User: My target is a globin-like protein from Comamonadaceae.

Target: MDTTAKRPLDADSITALVYGFYADVRADAQLGPLFDRAIGAHWDAHLARMVDFWSTVALGARSFKGDVFGKHMAVQGVEPGHFAIWLRLWGQRTDALFEPEVARELQQAAQGIARNLFRGYFG

Starting nanobody, numbered sequentially: EVQLVESGGGLVQPGGSLTLSCAASGFPISLYYLAWYRQAPGKKRELVAYITLVRTTRYMKSVKGRFTISRDNAKNSVYLQMNSLRAEDTAVYYCAARSPLSDDEYWGQGTLVTVSS

The two are predicted to dock like this:
Amino acid sequence: MDTTAKRPLDADSITALVYGFYADVRADAQLGPLFDRAIGAHWDAHLARMVDFWSTVALGARSFKGDVFGKHMAVQGVEPGHFAIWLRLWGQRTDALFEPEVARELQQAAQGIARNLFRGYFG
Amino acid sequence: EVQLVESGGGLVQPGGSLTLSCAASGFPISLYYLAWYRQAPGKKRELVAYITLVRTTRYMKSVKGRFTISRDNAKNSVYLQMNSLRAEDTAVYYCAARSPLSDDEYWGQGTLVTVSS
Repeated sequence: MDTTAKRPLDADSITALVYGFYADVRADAQLGPLFDRAIGAHWDAHLARMVDFWSTVALGARSFKGDVFGKHMAVQGVEPGHFAIWLRLWGQRTDALFEPEVARELQQAAQGIARNLFRGYFG
Repeated sequence: EVQLVESGGGLVQPGGSLTLSCAASGFPISLYYLAWYRQAPGKKRELVAYITLVRTTRYMKSVKGRFTISRDNAKNSVYLQMNSLRAEDTAVYYCAARSPLSDDEYWGQGTLVTVSS
């Protein structure tokens, strides 16, 4: 646990962010069951895809291919309140890992993505 | 109704500066990678600079230190500040937007930059 210095934004810190964030999601009483049902036995593959996705979003890596958000639209049981929990957990992890400016950028990106997903689910 | 519109091109002397602007309409740039490309006569289009959703930037080698890409999500615009211009920077400059969420890719019509004595 890093108690003295925040991380620079790079491939290693994106990996740490994604793994830590999804550990928090899986531990959450509402999101955990939702994600476990959707992902099942494929958590390792999901985490790898999310590292690729966030590396693409944040670093310009062109490693991610796929329709992550179309796949999320197929998930049943998603409710509006789940987005608030998801964003809170993302906020907590990004604040813990990064200096405020970087954390804010990652949070703003996640908010835009969540808004896009929310529109797809609810209207 | 989706559009990217470049402006700010023109004739400039070597060593001079220009600011290119690209205004987007019909979509929010906040969800897109933004880039400037250029194409000189008889040459292939080349990537000049890009900026990610979290403002990480990359530049082609020959413009690094002279050009700066930036984004203003509130104004739905992307910019290219070009300093210390050289004759080899003469080209049509294109603004492009690409989504990491889908296959969406949008291009502007281009703005001409001529660097000449």

Reply: Every structure and binding effect here is computed rather than measured.

User: Are the binder edits p.Val54Tyr and p.Arg58Ala likely to reinforce the interaction?

Reply: No, they likely undermine it severely. In the parent, the best design so far, CDR2's Val54 nestles against target Ala58, Glu105 and Leu106, while binder Arg58 makes no lasting contact. The variant cannot be placed reliably; tyrosine may be too bulky.

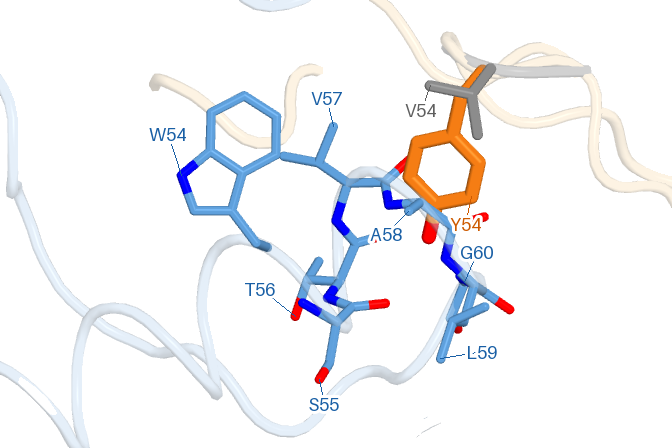
Edit p.Val54Tyr overlaid on the parent's pose near target Ala58, with the old side chain gray, the new orange and the target blue. In every panel, a dashed line is a polar contact in that particular model; the description keeps to bonds found in a majority of the models.

User: Is p.Val54Tyr with p.Arg55Tyr worth synthesizing for tighter binding?

Reply: No, it is predicted to bind far worse. No dependable pose emerges. Besides possibly crowding position 54, this design removes the positive charge that pairs with target Glu105.

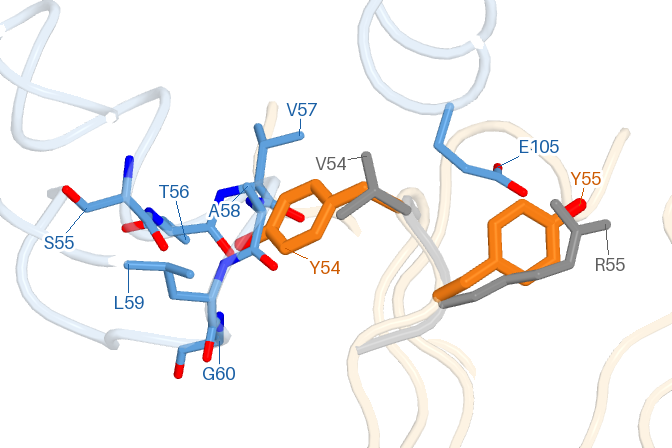
Edits p.Val54Tyr and p.Arg55Tyr overlaid on the parent's pose near target Ala58 and Glu105.

User: Would p.Pro100His bind any differently from the parent?

Reply: Yes, much more weakly, by prediction. The parent's Pro100, in CDR3, rests on target Val57. The variant has no convincing placement, suggesting that a larger, polar ring suits this hydrophobic spot poorly.

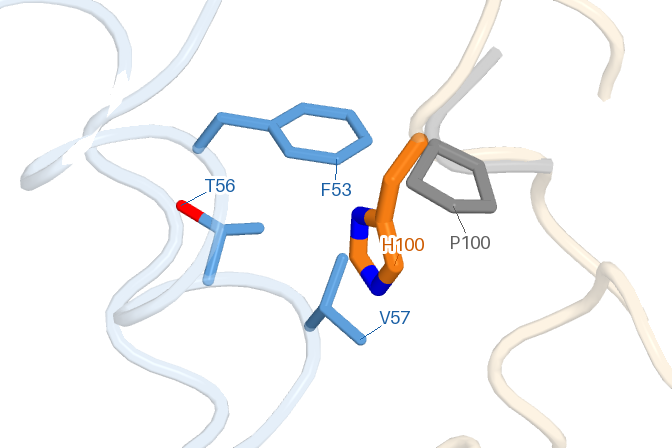
Edit p.Pro100His beside target Phe53, Thr56 and Val57.

User: Which way does affinity move with p.Thr52Ser and p.Leu101Ser?

Reply: Sharply downward, as computed. Binder Thr52 hydrogen-bonds to target Ala58's backbone and lies against Ala58 and Leu59; binder Leu101 meets target Phe53 and Ile113. Serines strip nonpolar surface from both sites, and either loss could explain why the pose becomes uncertain.

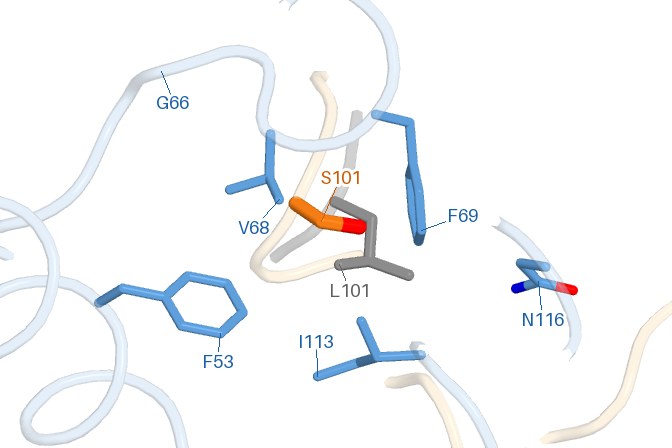
Edit p.Leu101Ser near target Phe53, Val68 and Ile113.

User: Is the design with p.Thr56Val and p.Pro100Val a poorer binder than the parent?

Reply: No, it is predicted to be better, and becomes the parent. Binder position 56 gives up its hydrogen bond to target Ala58's backbone and only grazes Leu9 and Ala58. Binder Val100 keeps proline's contact with target Val57. These contacts don't explain the gain, and neither edit can be credited alone.

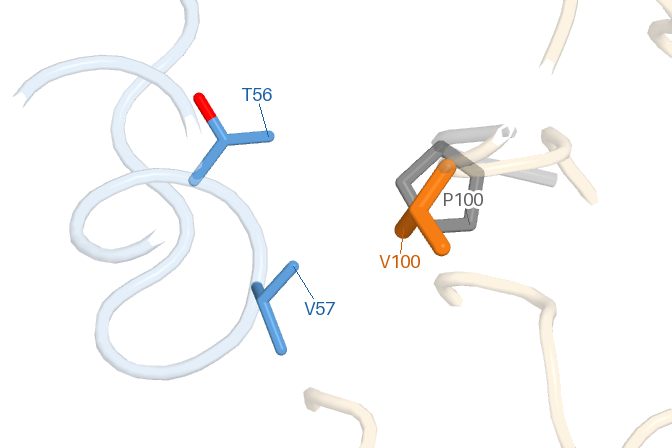
Edit p.Pro100Val beside target Thr56 and Val57.

User: Are p.Arg98Tyr and p.Leu101Glu likely to strengthen the interaction?

Reply: No, they are expected to weaken it. In CDR3, Tyr98 leans on target Arg62, replacing a like-charge pairing. Binder Glu101 hydrogen-bonds to target Asn116 but loses what leucine has in this parent: a backbone hydrogen bond with target Val68 and packing against Val68, Ile113 and Asn116. A charge probably suits that largely hydrophobic patch badly.

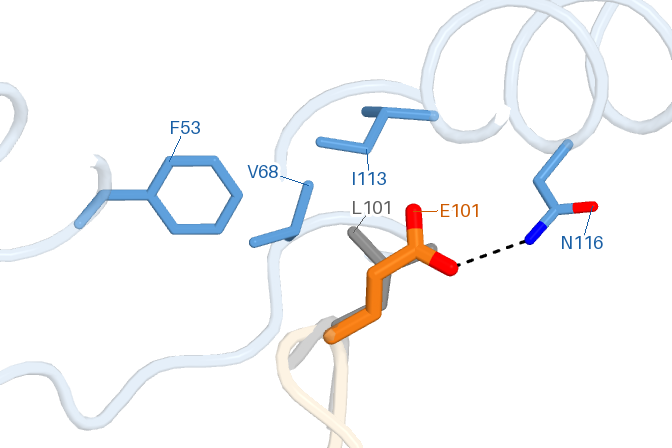
Edit p.Leu101Glu among target Val68, Ile113 and Asn116.

User: For tighter binding, is p.Tyr50His with p.Val54Gly worth making?

Reply: No, its predicted binding is far worse. The parent's Tyr50, in CDR2, hydrogen-bonds to target Leu59's backbone and covers Gly60. Histidine is shorter, and glycine removes the Val54 side chain that touches target Ala58, Glu105 and Leu106. Without a trustworthy pose, lost packing is only a plausible cause.

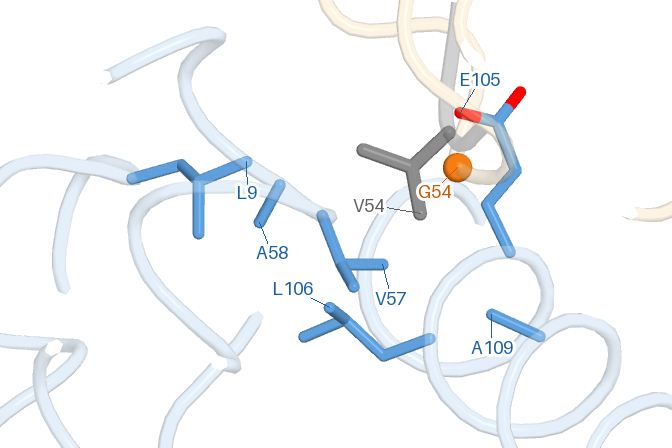
Edit p.Val54Gly near target Ala58, Glu105 and Leu106.

User: Would p.Leu101Ile change how well the nanobody binds?

Reply: No, modelled binding is essentially the same, so leucine stays. Isoleucine, equally large and hydrophobic, preserves the backbone bond with target Val68 and the packing against Val68, Ile113 and Asn116.

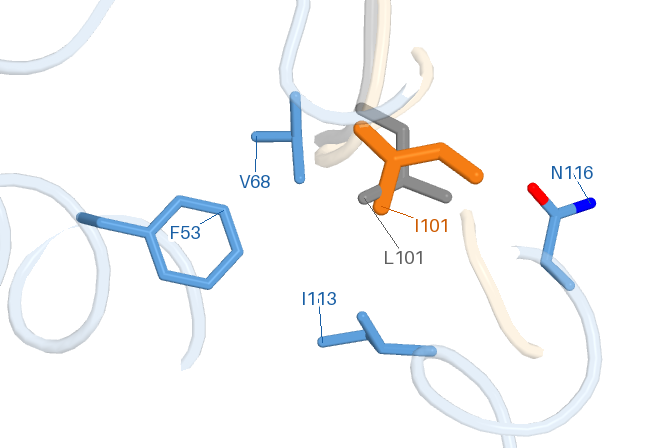
Edit p.Leu101Ile among target Val68, Ile113 and Asn116.

User: Where does affinity go with p.Tyr33Asp and p.Tyr50Thr?

Reply: Predicted affinity stays about level, and the parent is kept. CDR1's Tyr33 touches target Gly60 and hydrogen-bonds to Arg62, whereas aspartate only brushes target Thr56 and Val57. Binder Thr50 loses the bond to target Leu59's backbone, but binder Arg58 picks one up, which may compensate.

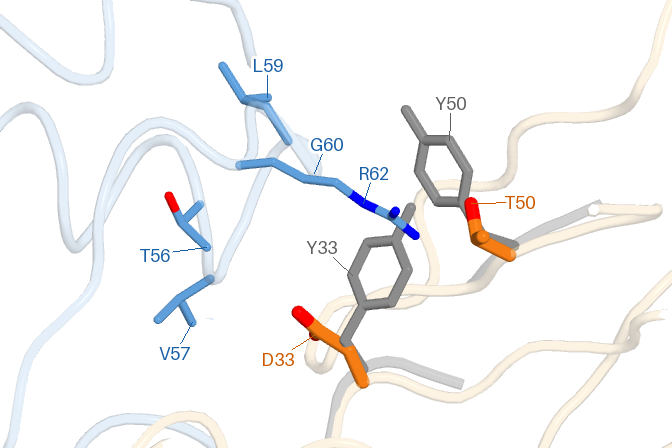
Edits p.Tyr33Asp and p.Tyr50Thr near target Leu59, Gly60 and Arg62.

User: Does p.Leu101Met make a poorer binder?

Reply: No, a better one in the predictions, and it is carried forward. Methionine keeps leucine's contacts with target Val68, Ile113 and Asn116, including the backbone bond, and also reaches Leu117. Its longer, flexible side chain probably fills the patch more completely.

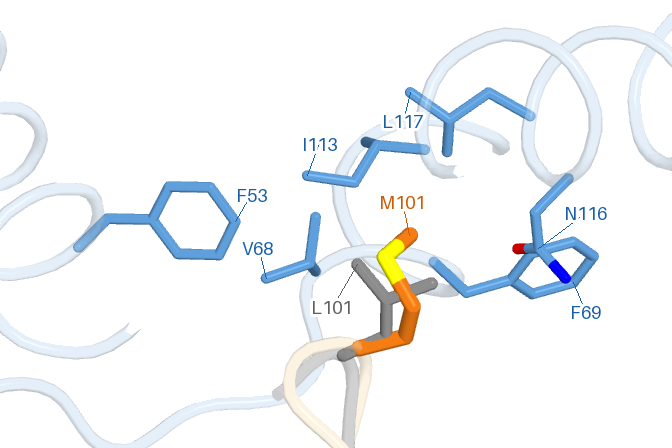
Edit p.Leu101Met among target Val68, Ile113, Asn116 and Leu117.

User: Is p.Thr52Leu likely to reinforce the interaction?

Reply: No, it is predicted to undermine it badly. No reliable pose remains. Leucine is larger than threonine and has no hydroxyl, so it may disrupt both the hydrogen bond to target Ala58 and the close fit against Ala58 and Leu59.

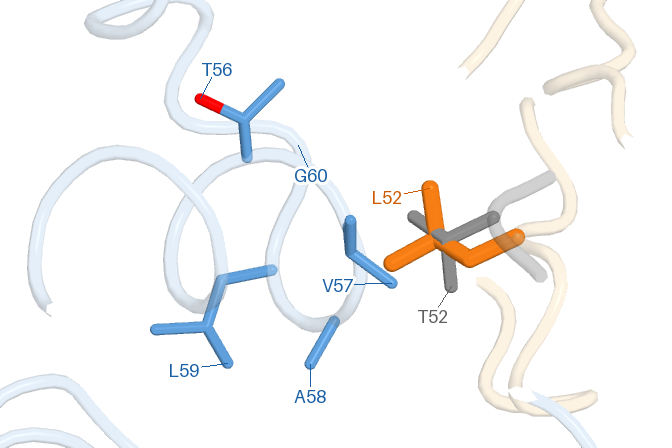
Edit p.Thr52Leu beside target Ala58 and Leu59.

User: Is a binder with p.Arg98Gln and p.Glu105Pro worth synthesizing?

Reply: No, far worse binding is expected. Gln98 removes the like charge near target Arg62, and binder position 105 has no steady contact before or after. However, binder Met101 loses its backbone bond with target Val68. Proline might distort CDR3, though its effect isn't isolated.

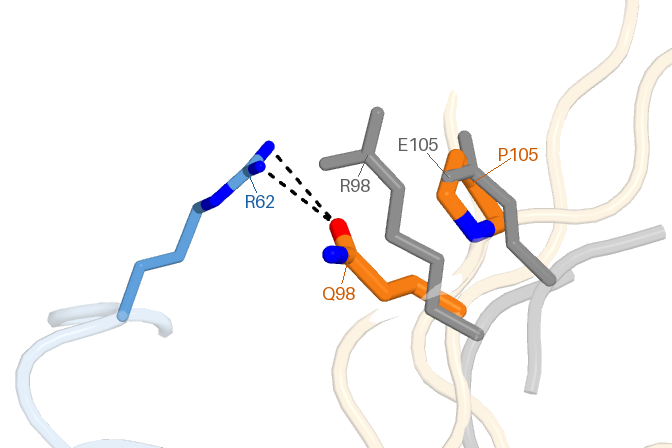
Edits p.Arg98Gln and p.Glu105Pro with target Arg62.

User: Would p.Leu31His with p.Met101Ser bind differently from the parent?

Reply: Yes, far more weakly, as modelled. CDR1's Leu31 lies against target Gly112, Ile113 and Asn116, on a helix that binder Met101 also touches. Making both polar probably removes the hydrophobic grip there, and the variant cannot be positioned with confidence.

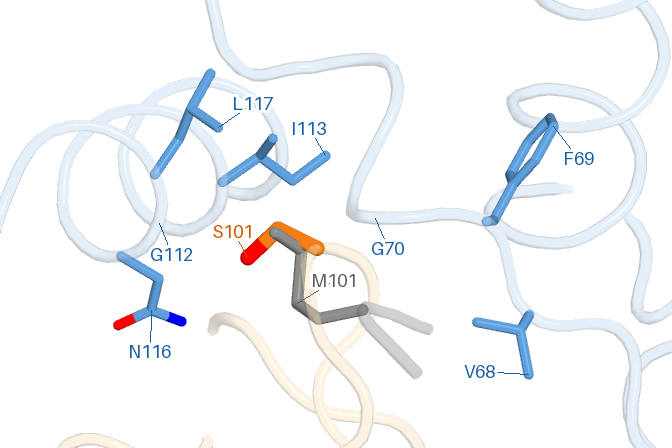
Edit p.Met101Ser near target Val68, Ile113 and Leu117.

User: Which direction does affinity take with p.Tyr32Phe and p.Tyr33Ile?

Reply: Upward, by prediction, so this design becomes the parent. Binder position 32 has no stable contact either way, and Ile33 rests on target Thr56, as Tyr33 does in the outgoing parent. Both edits remove a hydroxyl from CDR1, but the contacts leave the gain unexplained.

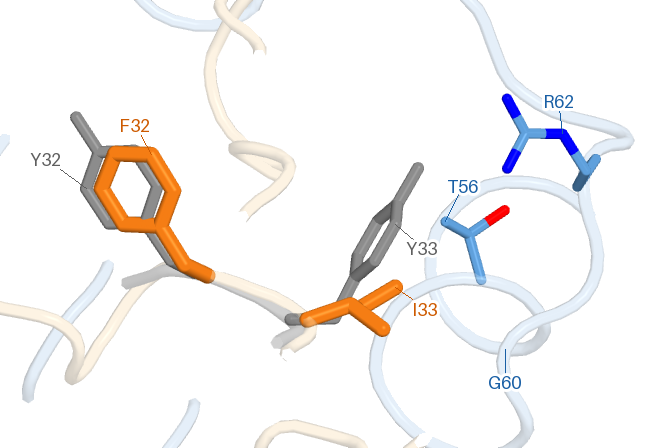
Edits p.Tyr32Phe and p.Tyr33Ile with target Thr56, Gly60 and Arg62.

User: Is the p.Arg98Leu variant a poorer binder?

Reply: No, it is computed to be roughly equivalent, and arginine stays. Leucine removes the like charge and only skims target Arg62, which suggests the repulsion costs little.

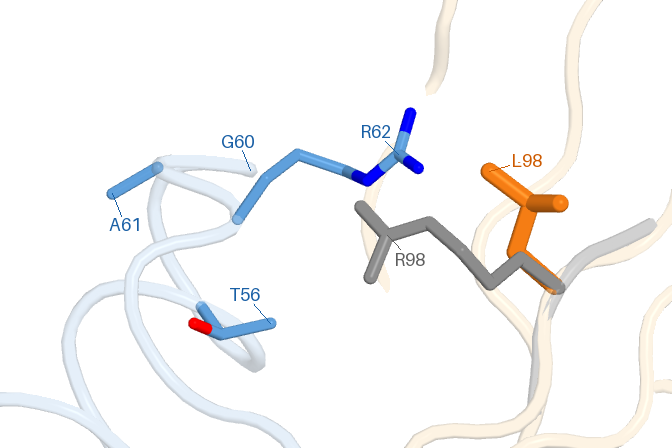
Edit p.Arg98Leu near target Arg62.

User: Are p.Thr52Phe and p.Arg55Gly likely to strengthen the interaction?

Reply: No, a large weakening is predicted. Binder Phe52 meets target Gly60 instead of holding Ala58 and Leu59, and glycine forfeits the salt bridge to target Glu105. Binder Ile33 and Tyr50 lose their contacts too, while Val54 and Arg58 gain ones with target Val57 and Leu59, suggesting a shifted interface.

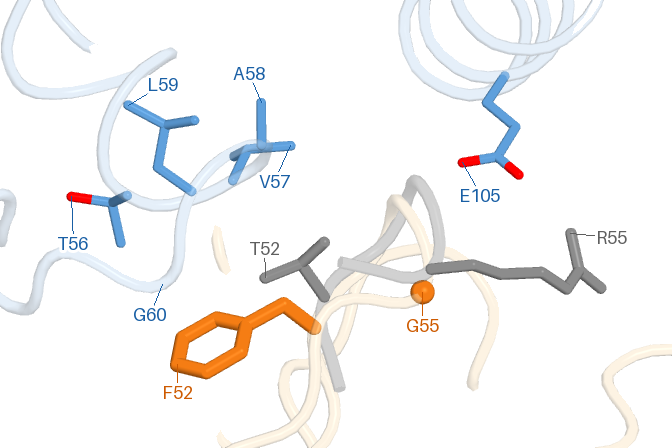
Edits p.Thr52Phe and p.Arg55Gly near target Ala58, Gly60 and Glu105.

User: Is p.Leu53Trp with p.Arg55Asn worth making for tighter binding?

Reply: No, it is expected to bind much worse. In CDR2, tryptophan keeps leucine's backbone bond with target Val57 and its packing against Val57 and Ala109, adding target Phe53 and Ile113. Binder Val100 also gains contacts, but Leu31 loses target Ile113, and Asn55 cannot form the salt bridge to target Glu105. Those losses may outweigh the extra packing.

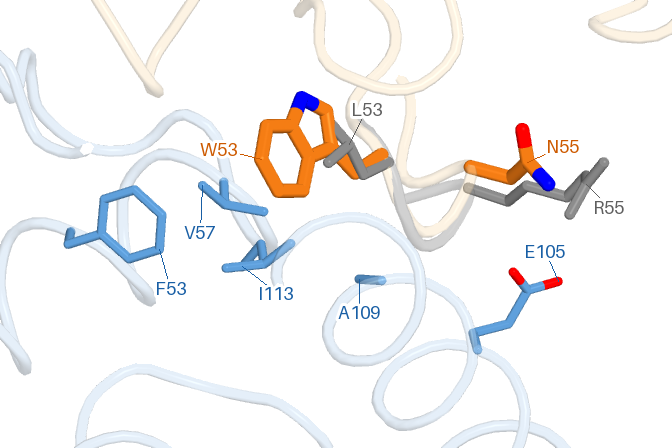
Edits p.Leu53Trp and p.Arg55Asn near target Val57, Glu105 and Ile113.

User: Would p.Leu53Phe with p.Ser102Asp bind any differently?

Reply: Yes, much more weakly in the predictions. The contacts don't show why: the new phenylalanine retains target Val57 and Ala109, binder Val100 gains target Phe53, and binder Asp102 grazes target Asp67 as well as Gly66. Repulsion between the aspartates or strain from the ring could contribute.

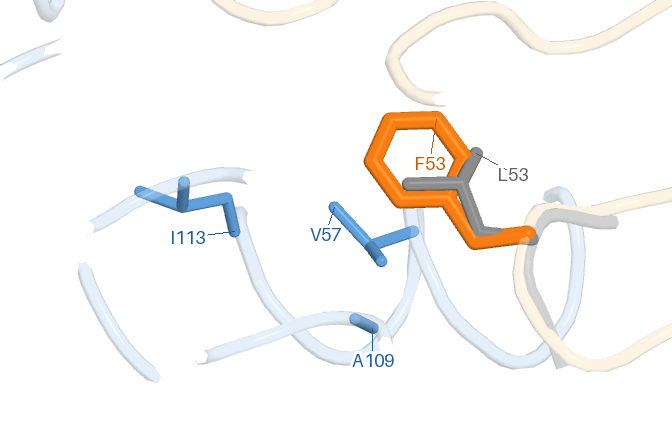
Edit p.Leu53Phe beside target Val57, Ala109 and Ile113.

User: Which way does affinity move with p.Arg98Gln and p.Met101Trp?

Reply: Downward, as computed. Binder Gln98 scarcely reaches target Arg62. Binder Trp101 extends to target Phe69 but loses the backbone bond with Val68, while binder Leu31 loses target Gly112, Ile113 and Asn116. The bulky ring may wedge the surfaces apart.

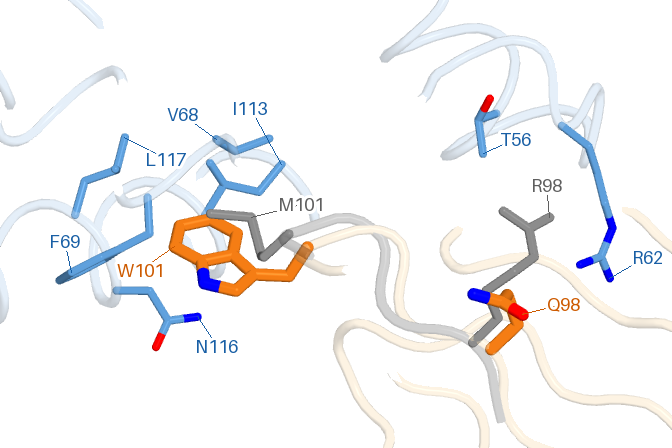
Edits p.Arg98Gln and p.Met101Trp near target Arg62, Val68 and Phe69.

User: Which design is best overall, and what does this target want?

Reply: The best carries p.Tyr32Phe, p.Tyr33Ile, p.Thr56Val, p.Pro100Val and p.Leu101Met. It is predicted to bind far better than the start, with a confidently modelled interface.

Sequence: EVQLVESGGGLVQPGGSLTLSCAASGFPISLFILAWYRQAPGKKRELVAYITLVRVTRYMKSVKGRFTISRDNAKNSVYLQMNSLRAEDTAVYYCAARSVMSDDEYWGQGTLVTVSS

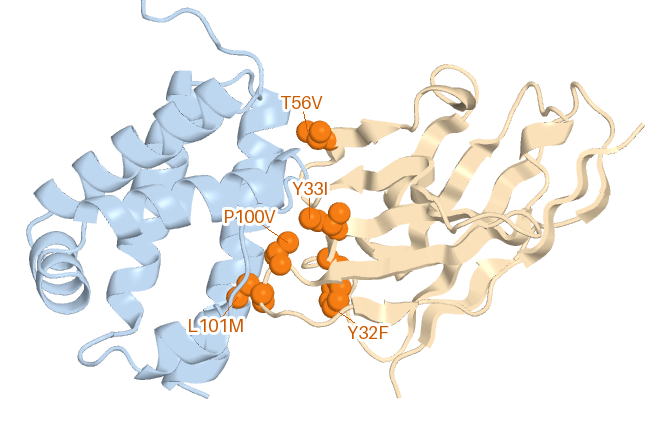
The whole complex, with the target pale blue, the binder pale orange and side chains differing from the start as orange spheres.

The predictions favor a CDR2 that holds the backbone of target Val57 to Leu59, with small, hydrogen-bonding Thr52, aliphatic Leu53 and Val54, and positive Arg55 facing target Glu105. They also favor hydrophobic cover around target Ile113, from binder Leu31 and a flexible Met101 that keeps its backbone bond with target Val68, plus a compact nonpolar residue at binder position 100. Of these, only positions 52, 100 and 101 are tested singly; the rest is inferred from paired edits.

Binder positions 33, 50 and 98 look more tolerant. The predictions disfavor bulky replacements at 52 to 54, histidine at 100, polar or oversized residues at 101, and designs that give up the salt bridge, even when they gain contacts elsewhere.